Nanobody design against a Psychromonas molybdopterin-binding oxidoreductase

A tryptophan, its broad ring projecting from a strand, is the landmark of this site on a molybdopterin-binding oxidoreductase from Psychromonas. The binder is a nanobody of 120 residues. Nothing here has been tested at the bench: both the structures and the effects on binding come from computation.

The target, which may be one domain of the protein: MLVKRSIKISFLMLYVVLSSCLQASQKALLNISSTSQSVNQEFSLKQLQQLPQQKITAQLPWCNEVNTYEGPLLEDVFKLAGIQGRWLTFTGLDNYQISFDYKSIKEYKPILALQRDGELLSIRTKGPLLLVLPIDQYSELNTPLYHDYMVWQLIKIGVEDVKGSL

The starting nanobody: EVQLAESGGGLVEPGGSLRLSCAASGRYSTFDRMGWGRQAPGKQRELVATIKSDGTTKYVDSVKGRFTISRDNAKNTVYLQMNSLKPEDTAVYYCNAEVSVTENPIISSWGQGTQVTVSS

Predicted starting complex, target first:
Amino acid sequence: MLVKRSIKISFLMLYVVLSSCLQASQKALLNISSTSQSVNQEFSLKQLQQLPQQKITAQLPWCNEVNTYEGPLLEDVFKLAGIQGRWLTFTGLDNYQISFDYKSIKEYKPILALQRDGELLSIRTKGPLLLVLPIDQYSELNTPLYHDYMVWQLIKIGVEDVKGSL
Amino acid sequence: EVQLAESGGGLVEPGGSLRLSCAASGRYSTFDRMGWGRQAPGKQRELVATIKSDGTTKYVDSVKGRFTISRDNAKNTVYLQMNSLKPEDTAVYYCNAEVSVTENPIISSWGQGTQVTVSS
């Protein structure tokens, strides 16, 4: 009788531990927020990998080689988040920030790259998320202006309808 | 990259004053707009005051008349004098510096923040 009760308690404790471990494995990779839309959502690597993956092959300005980057379209990430807007703010891990009109890059089909040449991006390879533009397909993008949009180690995207007043 | 070093935060009673300071350094030696944002627990960061290199200032309504932003262009340093502090001013205050002179894109950086707590 005591053994059966101890076994039941152990199985319940095991269930709680397993649930906690599963929740801990869903580490946030990207925050998407909007004050005007009252949105503040986090997305894991697994969630981003479930979106259709696209490839951009290019020699990025800080690389000596042509590489193939792979990840979801930025527009598909916004659809997943249920968010829309014109004024974007990208924030990198070192608090670098760029704010811009989405129209400046939207038609070029930018991706949030998760992989380079079949391997997940790491901090040293400017991941775990990197915004990638097809700079080898469109010569107008291969300028310092557009290179600044390719935010390294991207952690946050803010989305609003208009630029803030301050 | 830009390095931003904030100082001057702390604990103060309602009605008290604090002066925040932030020095900018790094790759860029000139900054068009500098400013302060704040983030209260559970809320998003908001800009509260900005100052351009020509001295033009802007404030959010909740701090007008109580906060004064200023800068020393030679030191790349921005200051926020906070008077008549209220408990609702409690937040982490972040320095911001913009390096771009255009309105699209705007390139900037944020500091690591300094805590301001207003309680009795």
């Amino acid at each position: 009788m005591l053994v059966k009760r101890s076994i039941k308690i152990s199985f319940l404790m095991l269930y709680v531990v397993l649930s906690s471990c599963l929740q801990a494995s869903q580490k946030a990779l990207l925050n998407i927020s909007s004050t005007s839309q009252s949105v503040n959502q986090e997305f894991s690597l697994k969630q981003l990998q479930q979106l259709p993956q696209q490839k951009i092959t290019a020699q990025l300005p800080w690389c000596n080689e042509v590489n193939t980057y792979e990840g979801p379209l930025l527009e598909d990430v916004f659809k997943l988040a249920g968010i829309q807007g014109r004024w974007l703010t990208f924030t990198g891990l070192d608090n670098y920030q760029i704010s811009f009109d989405y129209k400046s890059i939207k038609e070029y089909k930018p991706i949030l790259a998760l992989q380079r040449d079949g391997e997940l991006l790491s901090i040293r390879t400017k991941g775990p998320l990197l915004l990638v533009l097809p700079i080898d397909q469109y010569s107008e993008l291969n300028t310092p202006l557009y290179h600044d949009y390719m935010v390294w180690q991207l952690i946050k995207i803010g989305v609003e309808d208009v630029k803030g007043s301050l | 990259e830009v390095q931003l070093a904030e100082s001057g935060g702390g604990l103060v009673e309602p009605g008290g004053s604090l002066r925040l300071s932030c020095a900018a350094s790094g790759r860029y030696s000139t900054f068009d707009r500098m400013g302060w944002g704040r983030q209260a627990p559970g809320k998003q960061r908001e800009l509260v005051a900005t100052i351009k290199s020509d001295g033009t200032t802007k404030y959010v309504d909740s701090v007008k008349g109580r906060f004064t932003i200023s800068r020393d262009n030679a030191k790349n340093t921005v200051y926020l004098q906070m008077n008549s502090l209220k408990p609702e001013d409690t937040a982490v205050y972040y320095c911001n510096a913009e390096v771009s002179v255009t309105e699209n894109p705007i390139i900037s950086s944020w500091g690591q923040g300094t805590q301001v707590t207003v309680s009795s």

Numbering is sequential along each chain and follows no antibody scheme. At the start, the binder's CDR3 loop and the adjoining framework residue Trp110 run along a target strand, making backbone hydrogen bonds with its Asn95, Gln97 and Ser99. Other binder residues gather around Leu166, the last residue of the target chain. Each trial makes one replacement in the running best and is compared with it.

1. Q: What happens when I106L exchanges an isoleucine in CDR3 for its isomer? A: Predicted binding is greatly reduced. The binder's Ile106 rests against the target's Trp87 and Lys163 while its backbone pairs with Ser99. With leucine, the model cannot place the binder reliably, so there are no new contacts to compare. Isoleucine branches right beside the backbone, which favors an extended strand, and that shape may matter here. The starting design remains the running best.

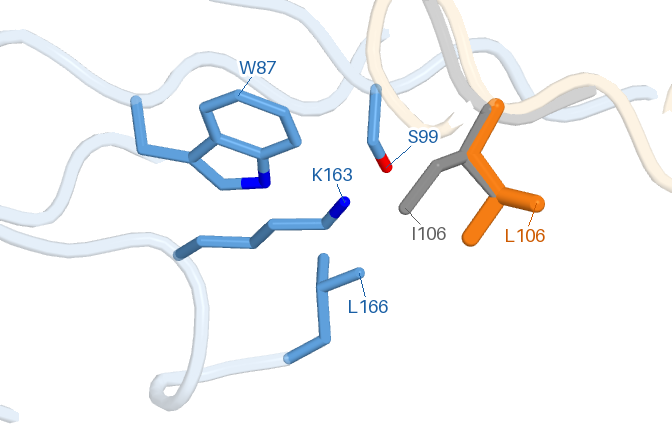
I106L beside the target's Trp87, Ser99, Lys163 and Leu166, with the old side chain in gray, the new one in orange and target residues in blue. Only one of the repeated predictions is pictured each time, with dashes for its possible hydrogen bonds; some don't hold up in repeat predictions, and the text doesn't count them.

2. Q: How does S108Q, a longer polar side chain in CDR3, fare? A: Predicted binding is improved. The binder's Ser108 pairs backbone to backbone with the target's Gln97, and glutamine does just the same, so the contacts do not explain the gain. Glutamine is generally comfortable in a strand, which could help. S108Q is carried forward into the running best.

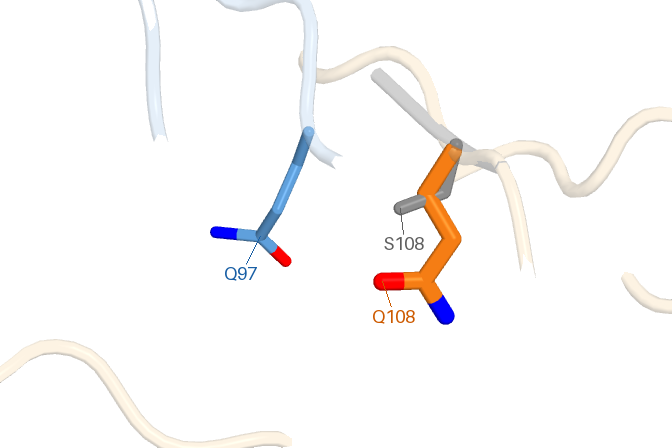
S108Q next to the target's Gln97.

3. Q: What does P105A do by removing a proline ring from CDR3? A: It makes predicted binding weaker. The binder's Pro105 nestles among the target's Ile98, Leu145 and Tyr149, whereas alanine reaches only Tyr149. The binder's Thr102 picks up contact with Leu145, but its Asn104 loses hydrogen bonds to the target's Asp101 and Ser104. The ring probably both fills this hydrophobic patch and positions its neighbor. Proline stays.

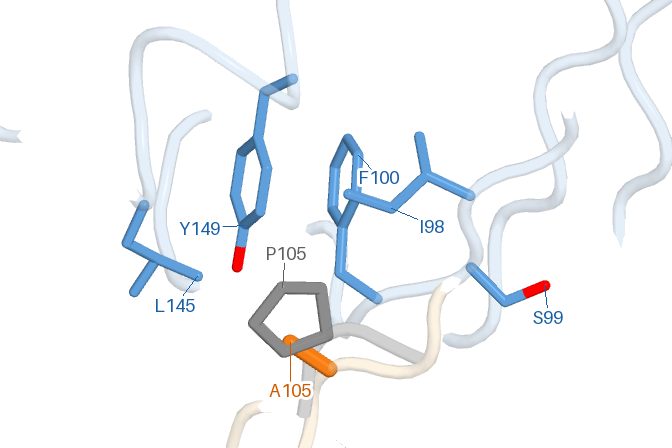
P105A with the target's Ile98, Leu145 and Tyr149.

4. Q: What follows when Q108F puts an aromatic ring in CDR3? A: Predicted binding is much weaker. Phenylalanine keeps the backbone pairing with the target's Gln97 and also leans against that residue. Elsewhere, the binder's Arg27 gains a salt bridge with the target's Asp148 and its Arg33 settles against Leu166. However, the binder's Lys58 lets go of the target's Ser165 and Leu166, and its Trp110 no longer lies against Asn95. The ring may shift how the whole binder sits. Gln108 is retained.

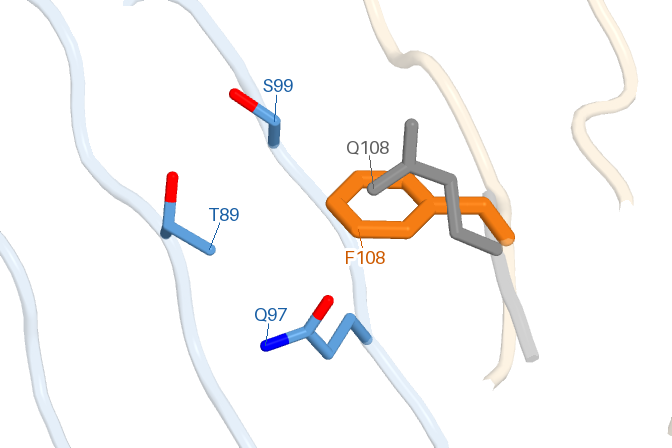
Q108F near the target's Thr89, Gln97 and Ser99.

5. Q: How does the design respond to N104I, which makes a polar CDR3 position hydrophobic? A: With a large reduction in predicted binding. The binder's Asn104 hydrogen-bonds to the target's Ser104 and to the backbone of its Asp101. Isoleucine's side chain can make neither bond, a plausible cause, though the model finds no trustworthy arrangement of the complex in which to check. The replacement is dropped.

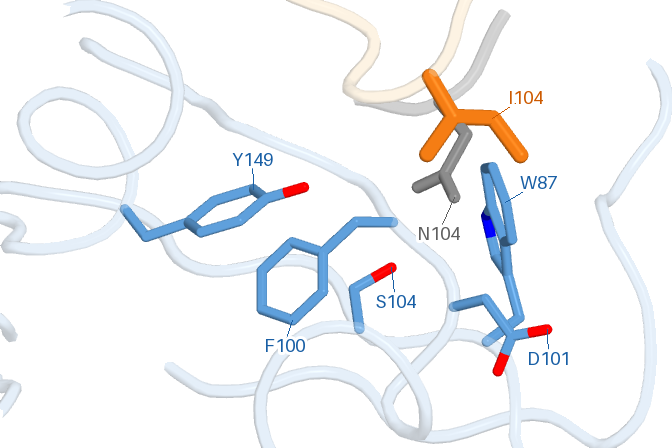
N104I among the target's Trp87, Phe100, Asp101, Ser104 and Tyr149.

6. Q: What comes of P105K, which brings a long, positively charged side chain to CDR3? A: Predicted binding is sharply reduced. Like proline, lysine touches the target's Ile98, Leu145 and Tyr149, and it adds a salt bridge with Asp148 and a hydrogen bond to the Leu145 backbone. The binder's Asn104 now lies against the target's Asp101 and pairs with it backbone to backbone, but loses its original bonds to Asp101 and the target's Ser104. Alanine disturbs those same bonds, suggesting that proline's rigidity is worth more than added contacts. The running best keeps Pro105.

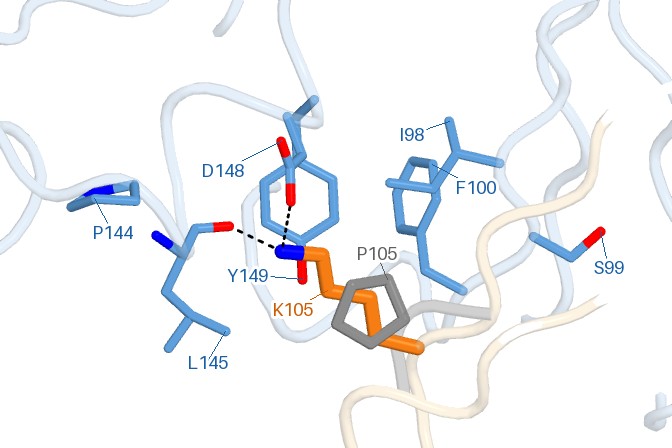
P105K with the target's Ile98, Leu145, Asp148 and Tyr149.

7. Q: What is the effect of R33L, which removes a positive charge from CDR1? A: Far weaker predicted binding. In the running best, the binder's Arg33 only grazes the target's Leu166, and leucine makes no lasting contact at all. The backbone of the binder's Glu103 gains a hydrogen bond to the target's Lys163, but the binder's Thr50 and Lys58 both release Leu166, and Lys58 also loses its bond to the target's Ser165. Arginine may help hold the target's tail, whose terminal carboxylate would suit a positive neighbor. Arg33 stays.

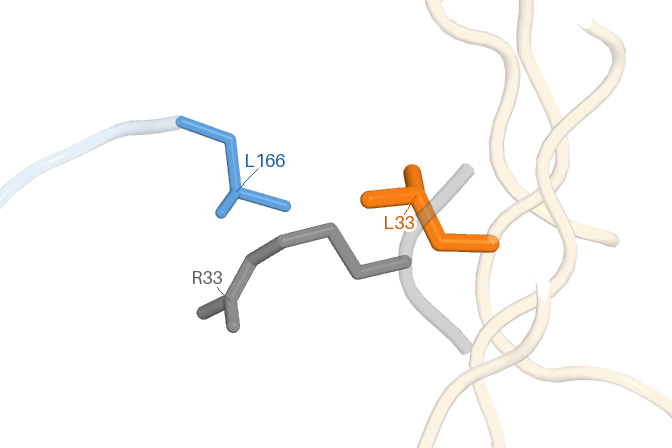
R33L near the target's Leu166.

8. Q: What about N104T, which offers a hydroxyl in place of the CDR3 amide? A: Predicted binding is again greatly reduced. The model yields no dependable complex, so nothing can be seen replacing the bonds from the binder's Asn104 to the target's Asp101 and Ser104. Polarity alone seems insufficient. Threonine is shorter and, like isoleucine, branches beside the backbone, which may suit this part of the loop poorly. Asparagine is kept.

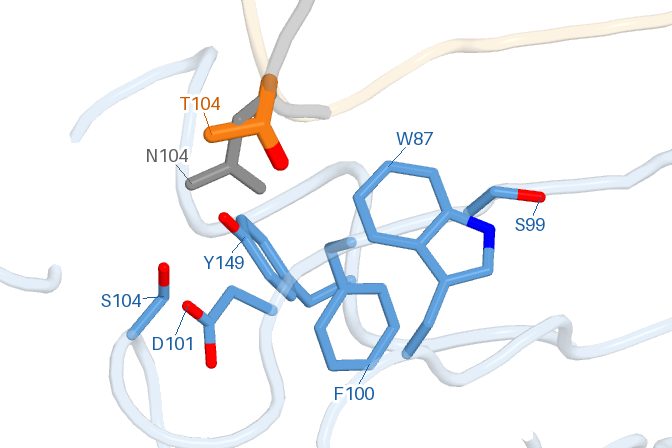
N104T among the target's Trp87, Phe100, Asp101, Ser104 and Tyr149.

9. Q: How does T50W, a much bulkier side chain in CDR2, turn out? A: Predicted binding is reduced. The binder's Thr50 touches the target's Leu166, while tryptophan finds no consistent partner, and the binder's Lys58 loses both Ser165 and Leu166 of the target. The binder's Arg27 and Tyr28 gain a salt bridge and a hydrogen bond, respectively, with the target's Asp148. The large ring may crowd out the target's tail. Threonine remains.

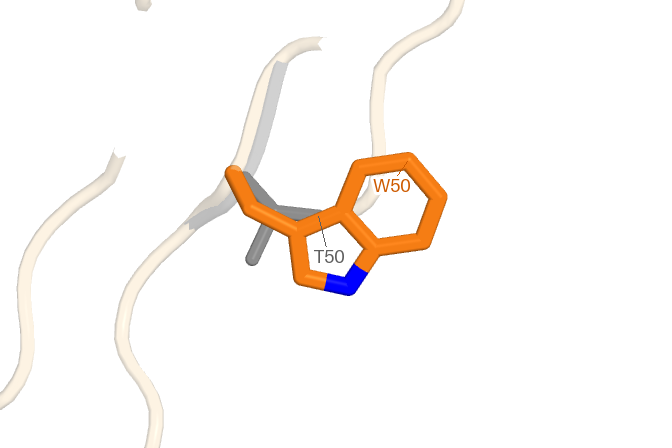
T50W, with the old binder laid onto the new pose and no target residue close enough to be drawn.

10. Q: What does I107M do by substituting an unbranched, flexible side chain in CDR3? A: It weakens predicted binding. The binder's Ile107 sits against the target's Tyr96, Ile98 and Asp148, and methionine keeps Tyr96 and Ile98 but misses Asp148. The binder's Arg27 forms a salt bridge with that aspartate, while its Lys58 loses the bond to the target's Ser165 backbone. The stiffer isoleucine probably fits this surface and supports the strand better, and it is retained.

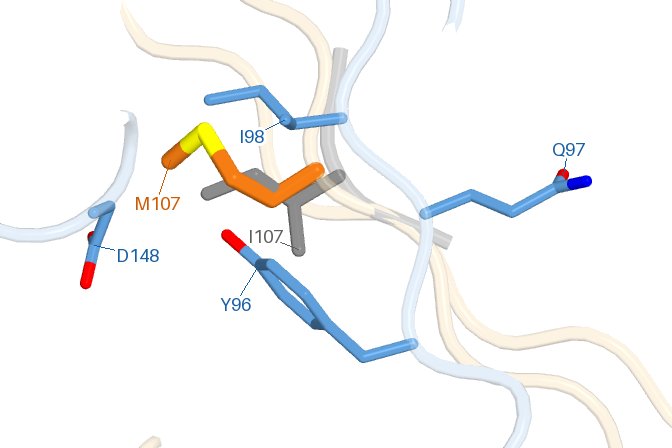
I107M with the target's Tyr96, Ile98 and Asp148.

11. Q: What happens when S109Q lengthens a polar side chain at the end of CDR3? A: Predicted binding is stronger. The binder's Ser109 only brushes the target's Asn95, whereas glutamine hydrogen-bonds to the backbone of both Asp94 and Asn95. The backbone of the binder's Gly111 also gains a bond to Asn95, although its Thr50 loses touch with the target's Leu166. The extra reach appears to fasten this end of the paired strands. S109Q joins S108Q in the running best.

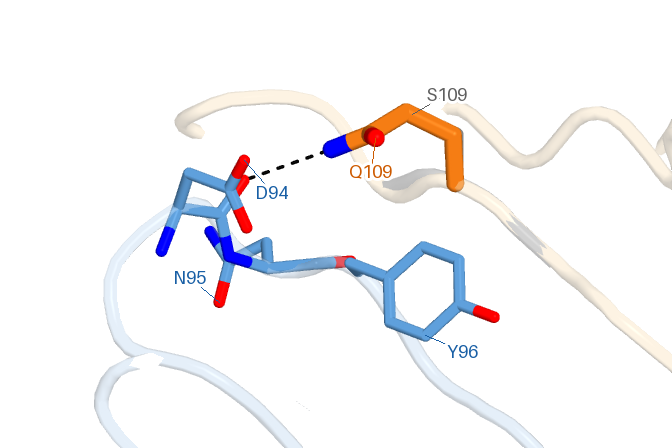
S109Q beside the target's Asp94, Asn95 and Tyr96.

12. Q: With Gln109 in place, what does Q108S do by restoring the original serine? A: Predicted binding is reduced by a wide margin. Either residue pairs its backbone with the target's Gln97. The binder's Val60 loses contact with the target's Leu166, and its Arg27 gains the salt bridge with Asp148. The local contacts again offer no explanation, but the reversal shows that Gln108 still contributes to the prediction alongside Gln109. Both glutamines stay.

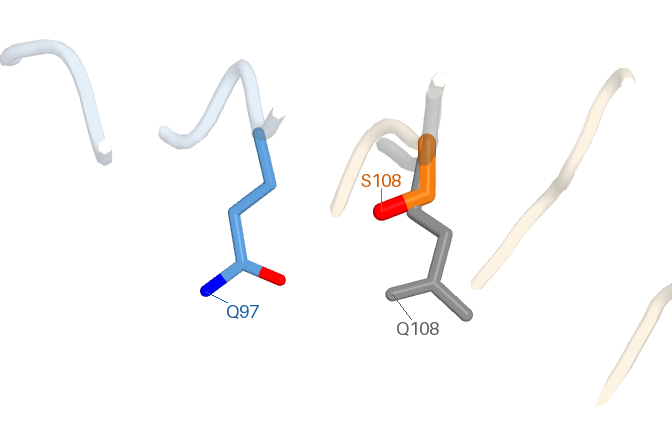
Q108S next to the target's Gln97.

13. Q: How does I106F fare, placing an aromatic ring in CDR3 near the target's tryptophan? A: Predicted binding is weaker. Phenylalanine preserves the backbone pairing with the target's Ser99 but loses isoleucine's contact with Trp87. The binder's Asn104 now touches Trp87 and its Gln108 gains a hydrogen bond to the target's Gln97, while its Val60 releases Leu166. Taken with the leucine result, this suggests that the position needs isoleucine's shape as well as its hydrophobicity. Ile106 stays.

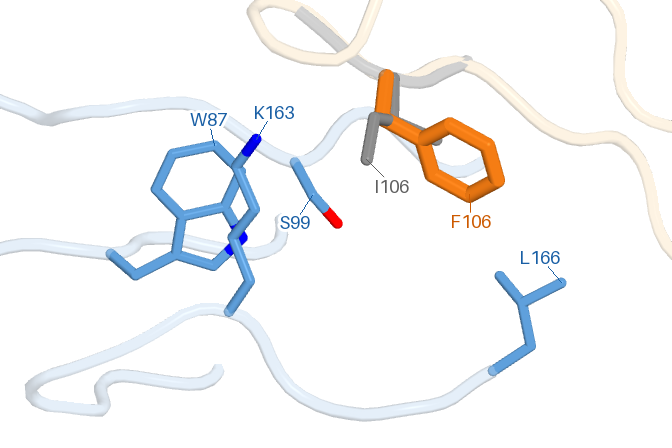
I106F beside the target's Trp87, Ser99, Lys163 and Leu166.

14. Q: What follows from R33T, a small polar residue in CDR1? A: A reduction in predicted binding. In this running best, the binder's Arg33 hydrogen-bonds to the backbone of the target's Leu166, and threonine has no stable contact with the target. The binder's Val60 also loses Leu166, while its Glu103 gains a backbone bond to Lys163. Both leucine and threonine loosen contacts with the tail, consistent with a need for arginine's length and charge. The replacement is set aside.

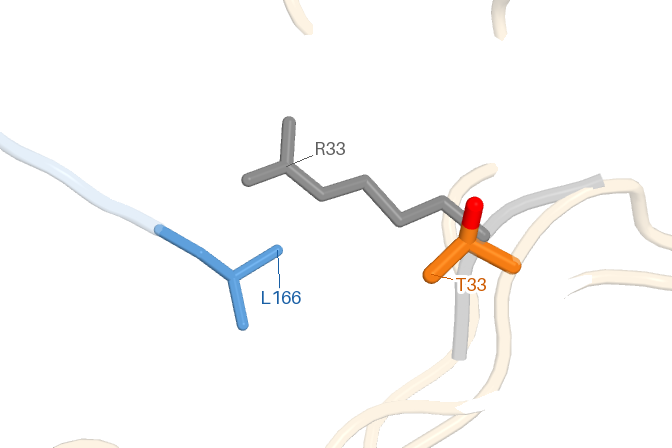
R33T near the target's Leu166.

15. Q: What does N104L do, with roughly asparagine's shape in CDR3 but no amide? A: Predicted binding is reduced. Leucine lies against the target's Trp87 instead of bonding to its Asp101 and Ser104, and the binder's Glu103 loses its salt bridge with the target's Lys163. Leucine branches farther out than isoleucine or threonine, which may be why a complex can still be modelled. Yet all three lack the amide, and all fall short. Asn104 is kept.

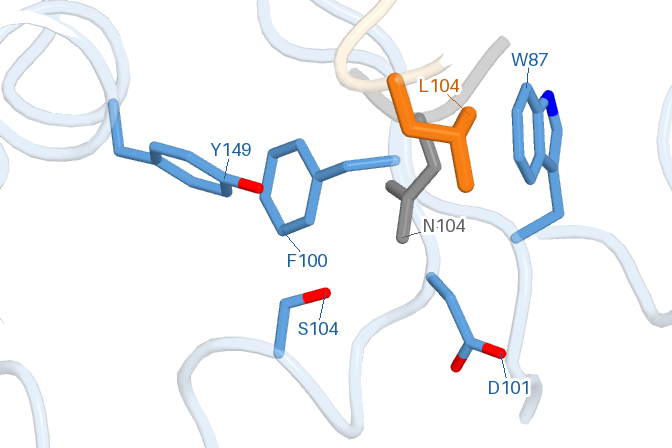
N104L among the target's Trp87, Phe100, Asp101, Ser104 and Tyr149.

16. Q: How does the design respond to Q109N, which shortens a CDR3 amide side chain by one carbon? A: Predicted binding is far weaker. Glutamine's hydrogen bonds to the backbone of the target's Asp94 and Asn95 vanish, and asparagine only skims Asn95 and Tyr96. The binder's Val60 also loses the target's Leu166. Like serine, asparagine seems too short to secure this loop. Gln109 stays.

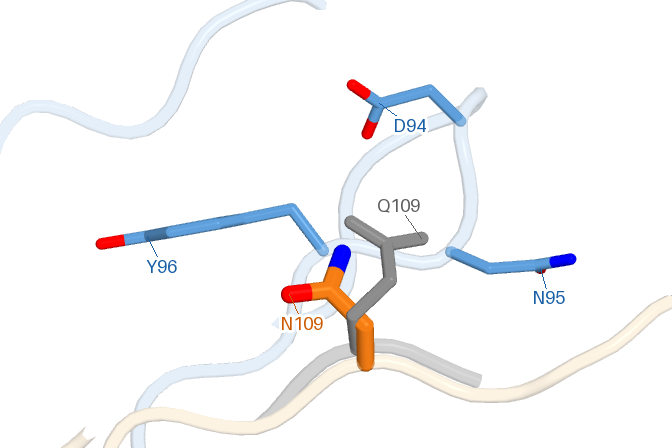
Q109N beside the target's Asp94, Asn95 and Tyr96.

The overall best is the design from trial 11, carrying S108Q and S109Q. Its predicted binding is much stronger than that of the start, though confidence in the modelled interface is only moderate.

Its sequence: EVQLAESGGGLVEPGGSLRLSCAASGRYSTFDRMGWGRQAPGKQRELVATIKSDGTTKYVDSVKGRFTISRDNAKNTVYLQMNSLKPEDTAVYYCNAEVSVTENPIIQQWGQGTQVTVSS

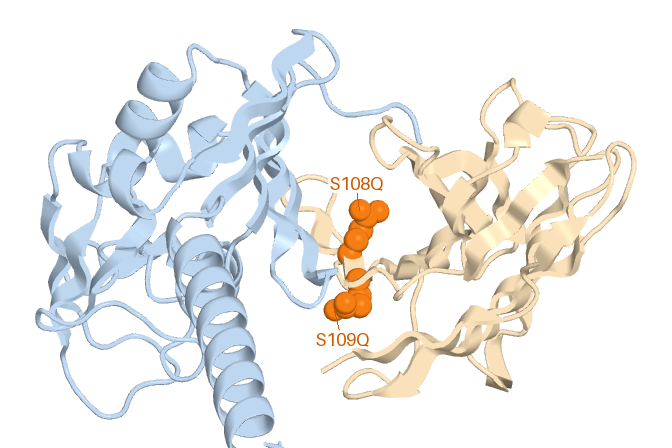
The final complex, with the target in pale blue, the binder in pale orange and the side chains that differ from the start as orange spheres.

For this target, the predictions favor a binder strand that pairs with the target's Asn95, Gln97 and Ser99, with closely fitted side chains along it. The binder's position 104 wants asparagine's amide for the target's Asp101 and Ser104, and position 105 a rigid proline against Ile98, Leu145 and Tyr149. Isoleucine suits both 106, beside the target's Trp87, and 107, against its Tyr96 and Ile98. Glutamine is preferred at 108, for reasons the contacts leave open, and at 109, where it reaches the backbone of the target's Asp94 and Asn95. Near the target's Leu166, the binder does best with a long, positive arginine at 33 and a small threonine at 50.

The predictions disfavor aromatic bulk at binder positions 50, 106 and 108, shorter side chains at 108 and 109, and even conservative-looking replacements from 104 to 107. They also caution against chasing a salt bridge with the target's Asp148: wherever one is gained, other contacts are lost and predicted binding is weaker.